A tyrosine on one helix of the target, a bacterial four helix bundle protein, stood out in a site made up largely of acidic and aliphatic side chains. The binder was a 64-residue minibinder that met this site with two helices. All structures and effects on binding described here were computed rather than measured, and each outcome reflects how a structure prediction model judged the interface.

Target sequence: MIKTFRDLEVYKESYELMIIVHKEVKKLPVYERNDLASQMRRASKSCPSNIAEGWAKRRFEKEFKRHLDAAIGSANEMEVHIETARDLNYWNKNLCEDLLKRYSYLGGKLNNLRNNWKTF

Starting binder: GKENMSKKNQEDFLKMLKAAKKMVAKVIKLRAKYGKNSPEHQEEAAKLKKAGKIIVDFLEEKAQ

Computed backbone of the complex, before any changes:
Amino acid sequence: MIKTFRDLEVYKESYELMIIVHKEVKKLPVYERNDLASQMRRASKSCPSNIAEGWAKRRFEKEFKRHLDAAIGSANEMEVHIETARDLNYWNKNLCEDLLKRYSYLGGKLNNLRNNWKTF
Amino acid sequence: GKENMSKKNQEDFLKMLKAAKKMVAKVIKLRAKYGKNSPEHQEEAAKLKKAGKIIVDFLEEKAQ
Repeated sequence: MIKTFRDLEVYKESYELMIIVHKEVKKLPVYERNDLASQMRRASKSCPSNIAEGWAKRRFEKEFKRHLDAAIGSANEMEVHIETARDLNYWNKNLCEDLLKRYSYLGGKLNNLRNNWKTF
Repeated sequence: GKENMSKKNQEDFLKMLKAAKKMVAKVIKLRAKYGKNSPEHQEEAAKLKKAGKIIVDFLEEKAQ
């Protein structure tokens, strides 16, 4: 049963991915500290934050969809950053492939949730 | 690593990295606007991937 935003599978996955990203950005070189690492931390936090906000405002279609669109955008941004980390050899390729699959799946589930909005 | 490179090689590396960062920003915008399967996104993403390989090859060659 969904009682809070924390019960949402998309929230749980986005939160877990955020924690993994915050751990793995410590492996980035120092010259990325205020660039790629900072961008990855921001984008990965934005995803669960917008899911929570959209759930809180789910009675209002425009607000629900606006926040889910922001969460989808953040998941897409993370895919580009992970591809960058892969292509610059910053991260292990198996890690990148796993995270890319998970963020892509998360984006798809967010889009389904967005499109299945119900009036209450 | 990078600490073993000449000053000129360090400057060249930073130039290439800066150019790749501009490509990253453009890829993000194109993906958001046209989708990841669009020719607009795919073309720019391919350029970024090539730039990444050039940067990696440069570091491996010059850091020895």

The first substitution, K21->Y in helix 1 of the binder, gave a large predicted loss against the starting design. K21 had formed salt bridges with target E32 and D35, while the tyrosine variant could not be placed on the target with confidence. A bulky ring may have fitted poorly beside these carboxylates, though there were no reliable new contacts to confirm it.

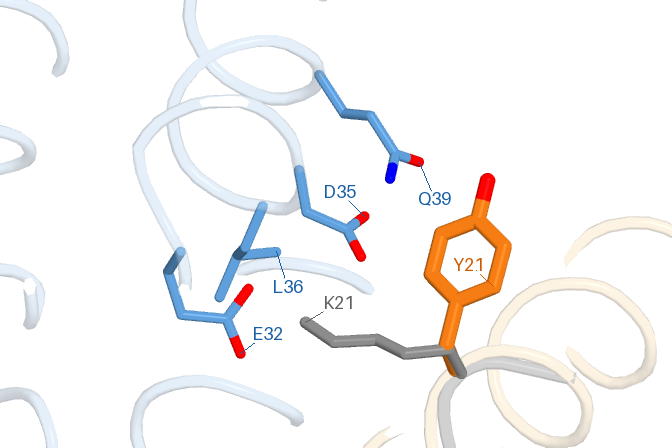
K21->Y laid onto the starting design's pose, with the old side chain in gray, the new one in orange and target E32, D35, L36 and Q39 in blue. Only one of the repeated predictions is pictured each time, with dashes for its possible hydrogen bonds; the description keeps to bonds found in a majority of the models.

With V56->A in helix 2, the binder was far less likely to bind, by the model. The valine had rested against target L88 and N89, and the alanine variant had no dependable pose. A lone methyl group was probably too small to cover the leucine.

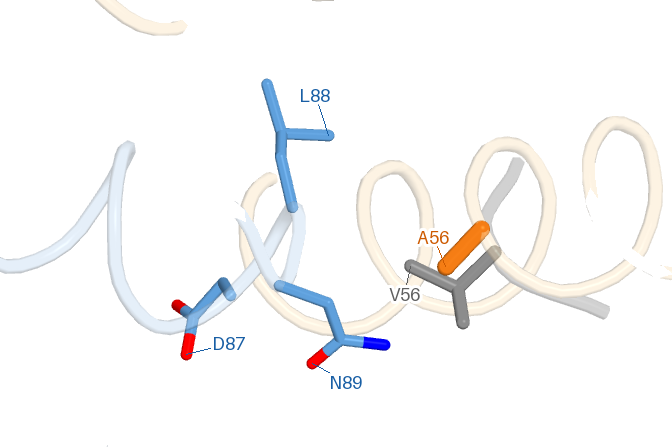
V56->A beside target D87, L88 and N89.

V24->R in helix 1 outperformed the starting design in silico by a wide margin. The valine had only grazed target V80, H81 and T84. Arginine packed against all of these and L36, and hydrogen bonded to Q39 and H81. Its length apparently let it fill the space while bringing a polar tip to suitable partners. Elsewhere, binder K21 lost its salt bridge to E32, and binder R31 lost its contacts with V80 and E83. This variant became the running best.

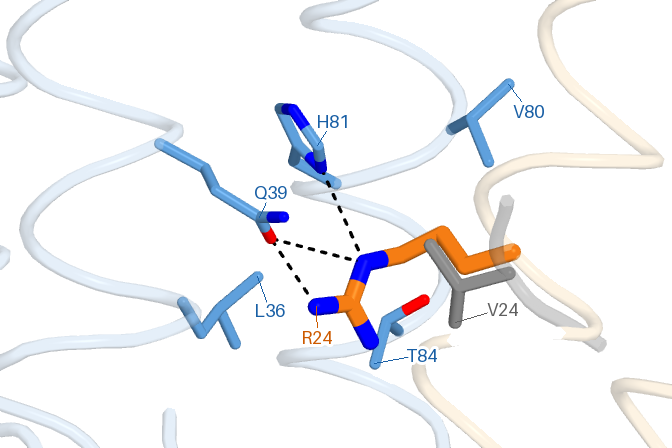
V24->R among target L36, Q39, V80, H81 and T84.

On that background, L17->N in helix 1 made the modelled interface deteriorate sharply. Leucine had lain against the ring of target Y31, whereas asparagine left it and only brushed E32 and D35. Binder R24 also lost contact with target H81. A short polar amide was presumably a poor replacement for a hydrophobic neighbor of the tyrosine.

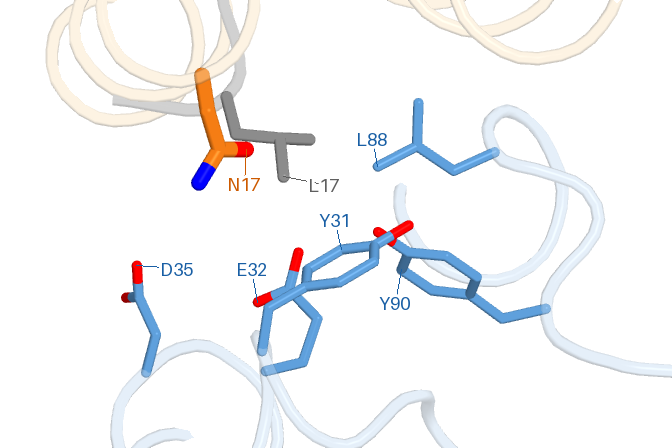
L17->N with target Y31, E32, D35, L88 and Y90.

R31->Y, further along helix 1, performed about as well in silico as the running best. Both side chains packed against target N76 and E79 and hydrogen bonded to N76, and tyrosine replaced the salt bridge to E79 with a hydrogen bond. Binder L14 gained contact with target Y31, while binder K36 lost its hydrogen bond to target S104. The exchanges seemed to balance, and R31 was kept.

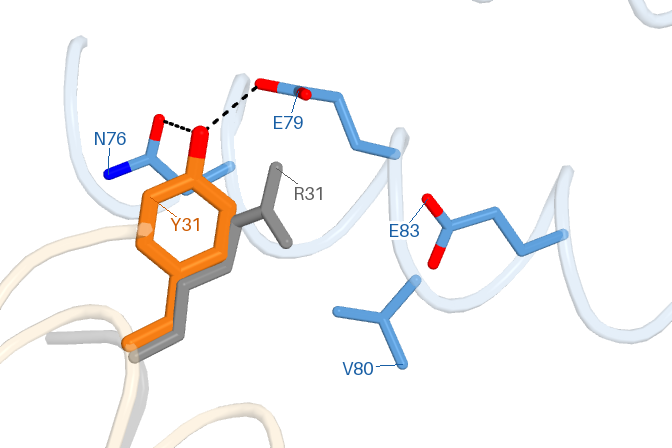
R31->Y near target N76, E79, V80 and E83.

The substitution K21->Q brought no clear predicted change and was not carried forward. Glutamine gave up the lysine's packing and salt bridge with target D35 and hydrogen bonded to target Q39 instead. Set beside the tyrosine result, this suggested that position 21 could do without a charge if its side chain stayed slim, flexible and polar.

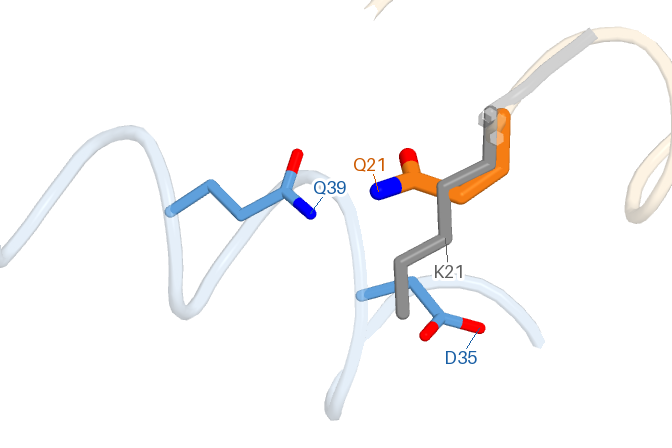
K21->Q next to target D35 and Q39.

R24->A underperformed the running best badly in silico. Alanine made only glancing contact with target V80 and T84, so the arginine's broad packing and its hydrogen bonds to Q39 and H81 were gone. The salt bridges from binder K21 to E32 and binder R31 to E83 returned, although R31 loosened its hold on N76 and E79. Those restored charge pairs evidently could not make up for the vacated space.

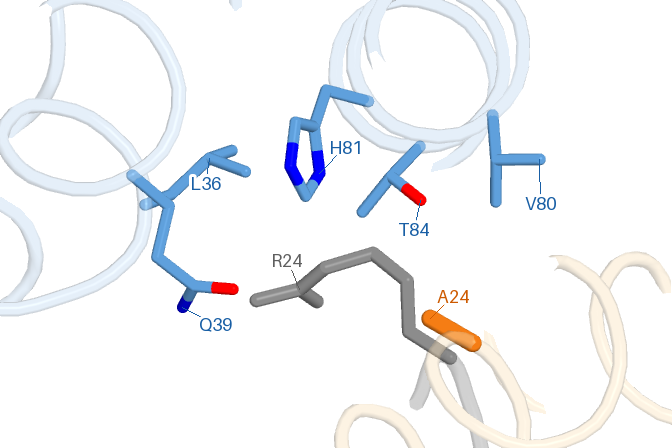
R24->A facing target L36, Q39, V80, H81 and T84.

K2->F, in the loop at the binder's N terminus, produced a predicted gain. Lysine had scarcely reached target Y31, but phenylalanine packed against it, and binder L14 came into contact with it too. Together with binder F13 and L17, they probably gave the tyrosine a more complete hydrophobic surround. The running best now carried both V24->R and K2->F.

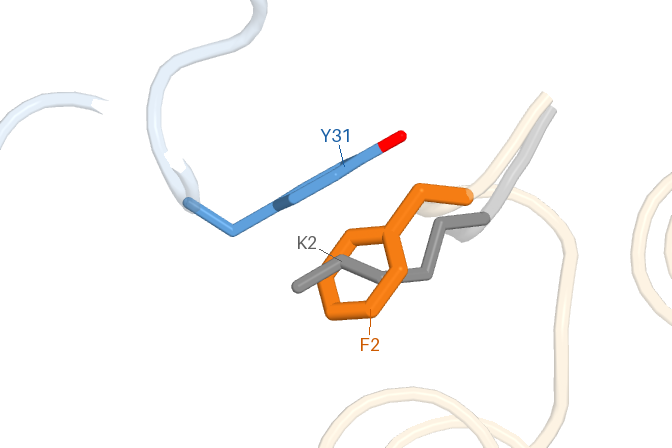
K2->F alongside target Y31.

After E60->D in helix 2, the modelled interface was essentially unchanged, and E60 stayed. Glutamate had only skimmed target N89, and the shorter aspartate made no consistent contact with the target. There seemed to be little to lose at this peripheral position.

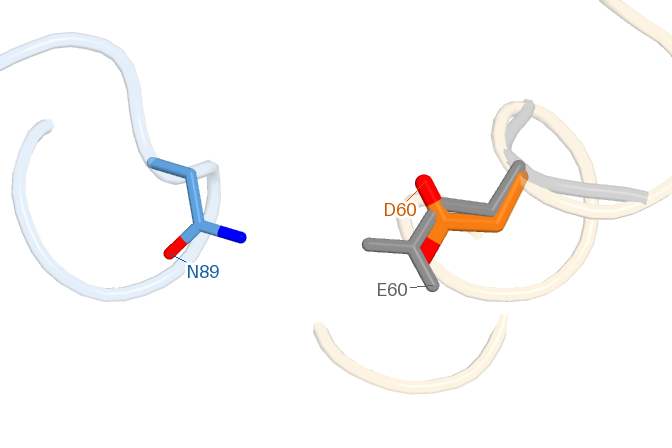
E60->D and target N89.

R24->F left the binder much less likely to bind, by the model. The ring packed against target V80 and H81 but missed L36 and T84, and it could not reproduce the hydrogen bonds to Q39 and H81. Binder R31 also lost its hydrogen bond to target N76. Bulk alone thus appeared insufficient without the arginine's reach and polar end.

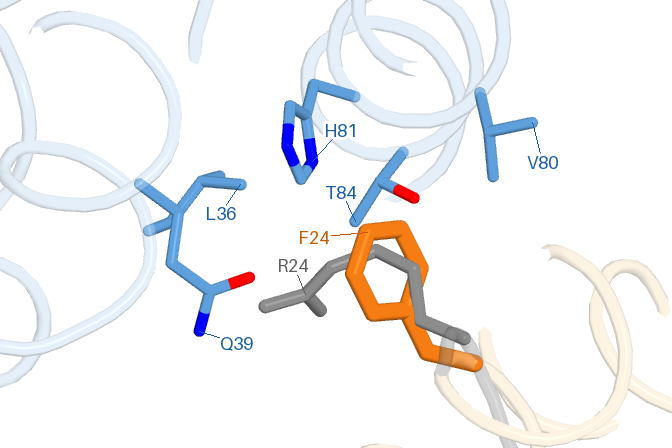
R24->F amid target L36, Q39, V80, H81 and T84.

I28->V in helix 1 was roughly neutral in silico, so the isoleucine was retained. Valine lay against target E77 and V80 just as isoleucine had. A slightly smaller branched hydrophobic residue was apparently enough for this surface.

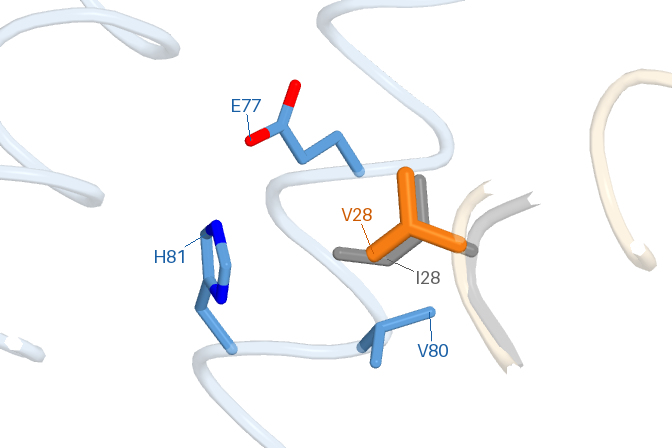
I28->V beside target E77, V80 and H81.

A large predicted loss followed V56->E. Glutamate packed against target N89 and hydrogen bonded to it, but abandoned the valine's contact with L88, and binder K21 no longer packed against target D35. As with alanine, the likely cost was poor cover for L88. A negative charge brought near target D87 may have added to it.

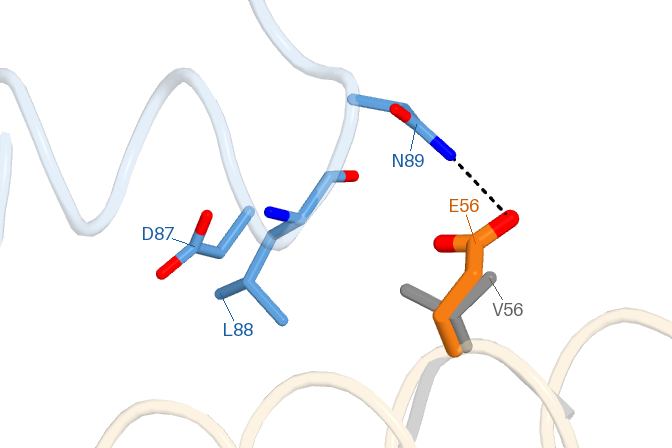
V56->E near target D87, L88 and N89.

With R31->S, the binder was about as likely to bind as the running best, by the model, and the substitution was not kept. Serine barely reached target N76, giving up the arginine's hydrogen bond there, its packing and its salt bridge to E79. Binder R24 lost contact with target H81, and binder K36 lost its hydrogen bond to target S104. The contacts did not explain why so much could go at so little cost, but the result agreed with R31->Y in marking position 31 as tolerant.

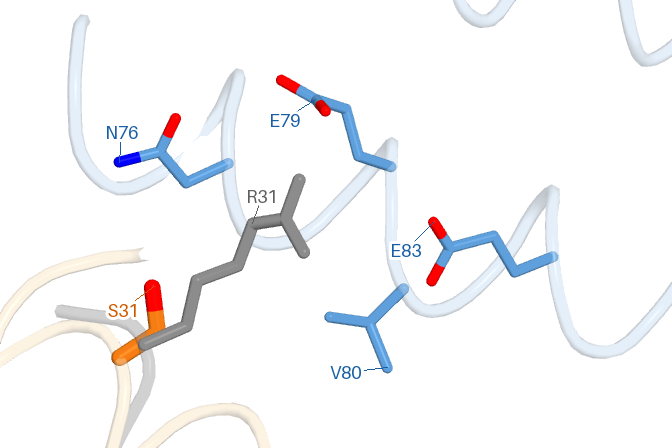
R31->S with target N76, E79, V80 and E83.

K49->R in helix 2 gave neither a predicted gain nor a loss of note, and K49 remained. Lysine had formed a salt bridge with target D87 while sitting close to the positive charge of target R86. Arginine hardly engaged either, so an attraction and a repulsion may have faded together.

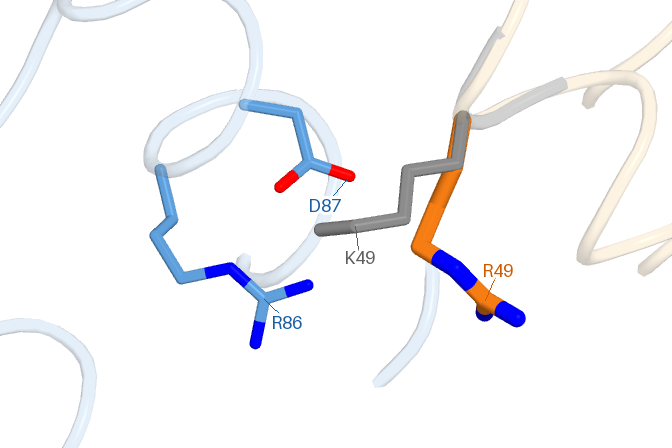
K49->R next to target R86 and D87.

The modelled interface deteriorated severely with R24->D. Aspartate hydrogen bonded to target H81 and T84, but had none of the arginine's packing and no bond to Q39. Binder V56 gained contact with target N89, while binder R31 lost its hydrogen bond to target N76. Hydrogen bonds from a short side chain seemed inadequate here, and a negative charge probably suited this acidic face poorly.

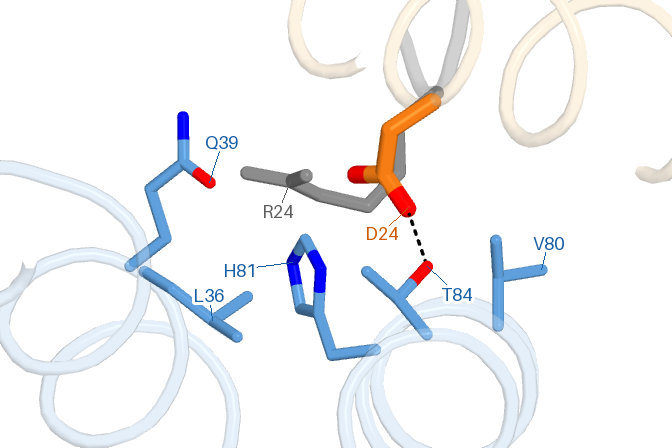
R24->D among target L36, Q39, V80, H81 and T84.

V27->F in helix 1 greatly underperformed in silico. Phenylalanine touched target V80 as valine had, but its neighbors shifted. Binder R24 lost contact with target H81, and binder R31 traded its hydrogen bond to N76 for a salt bridge to E83. Similar losses had been tolerated in R31->S, so they did not account for the result alone. The larger ring may have kept the helix from seating closely.

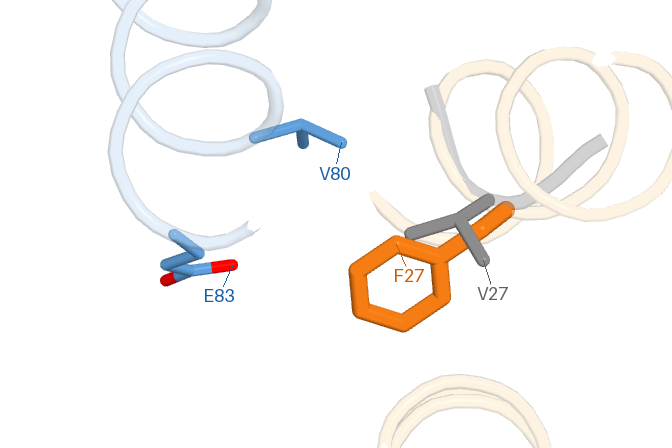
V27->F facing target V80 and E83.

F13->Y in helix 1 left the modelled interface on a par with the running best and was not adopted. The ring still lay against target Y31, and the new hydroxyl added a hydrogen bond to it. Aromatic packing seemed to be what counted, perhaps because the new bond merely replaced one to water.

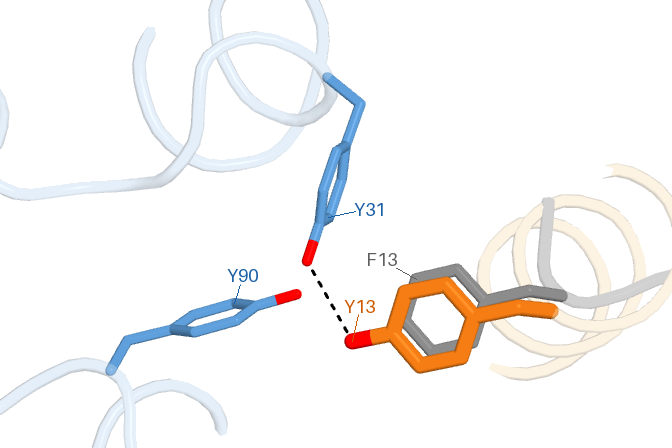
F13->Y alongside target Y31 and Y90.

I28->N made the binder less likely to bind, by the model. Asparagine kept the contacts with target E77 and V80, although binder R24 parted from target H81. Since valine had been tolerated here, the likeliest cause was the placement of a polar amide against the nonpolar V80.

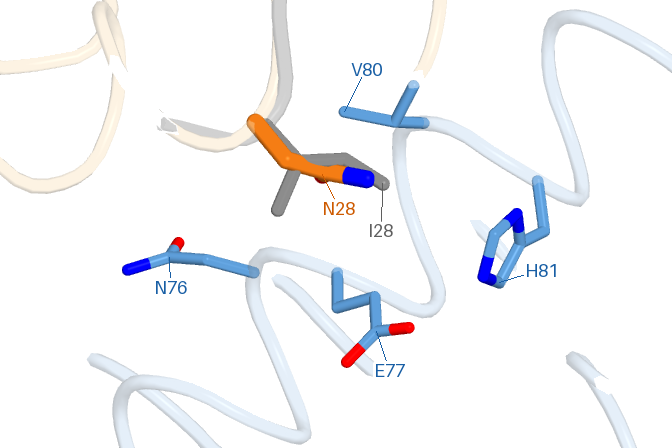
I28->N near target N76, E77, V80 and H81.

The best design overall combined K2->F with V24->R. It far outperformed the starting design in silico, and its interface was predicted with confidence.

Final binder: GFENMSKKNQEDFLKMLKAAKKMRAKVIKLRAKYGKNSPEHQEEAAKLKKAGKIIVDFLEEKAQ

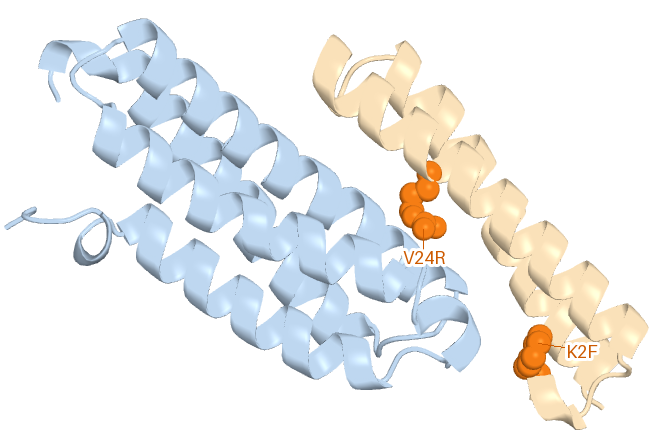
The whole final complex, with the target in pale blue, the binder in pale orange and the substituted side chains F2 and R24 as orange spheres.

Above all, the predictions favored arginine at binder position 24, where it spanned target L36, V80, H81 and T84 and hydrogen bonded to Q39 and H81. Valine, alanine, phenylalanine and aspartate all fell far short of it. Next to it, target V80 was best served by compact hydrophobic residues, with valine at binder position 27 and isoleucine or valine at 28. Around target Y31, the predictions favored a hydrophobic cluster of binder F2, L14, L17 and an aromatic ring at 13, and at target L88 they favored valine at binder position 56.

The polar contacts allowed more freedom in the model. Binder position 21 accepted lysine or glutamine, and positions 31, 49 and 60 tolerated the substitutions tried. The changes predicted to be worth avoiding were aromatic bulk at 21 or 27, polar or charged residues at 17, 28 or 56, and a side chain too short to reach its partners at 24 or 56.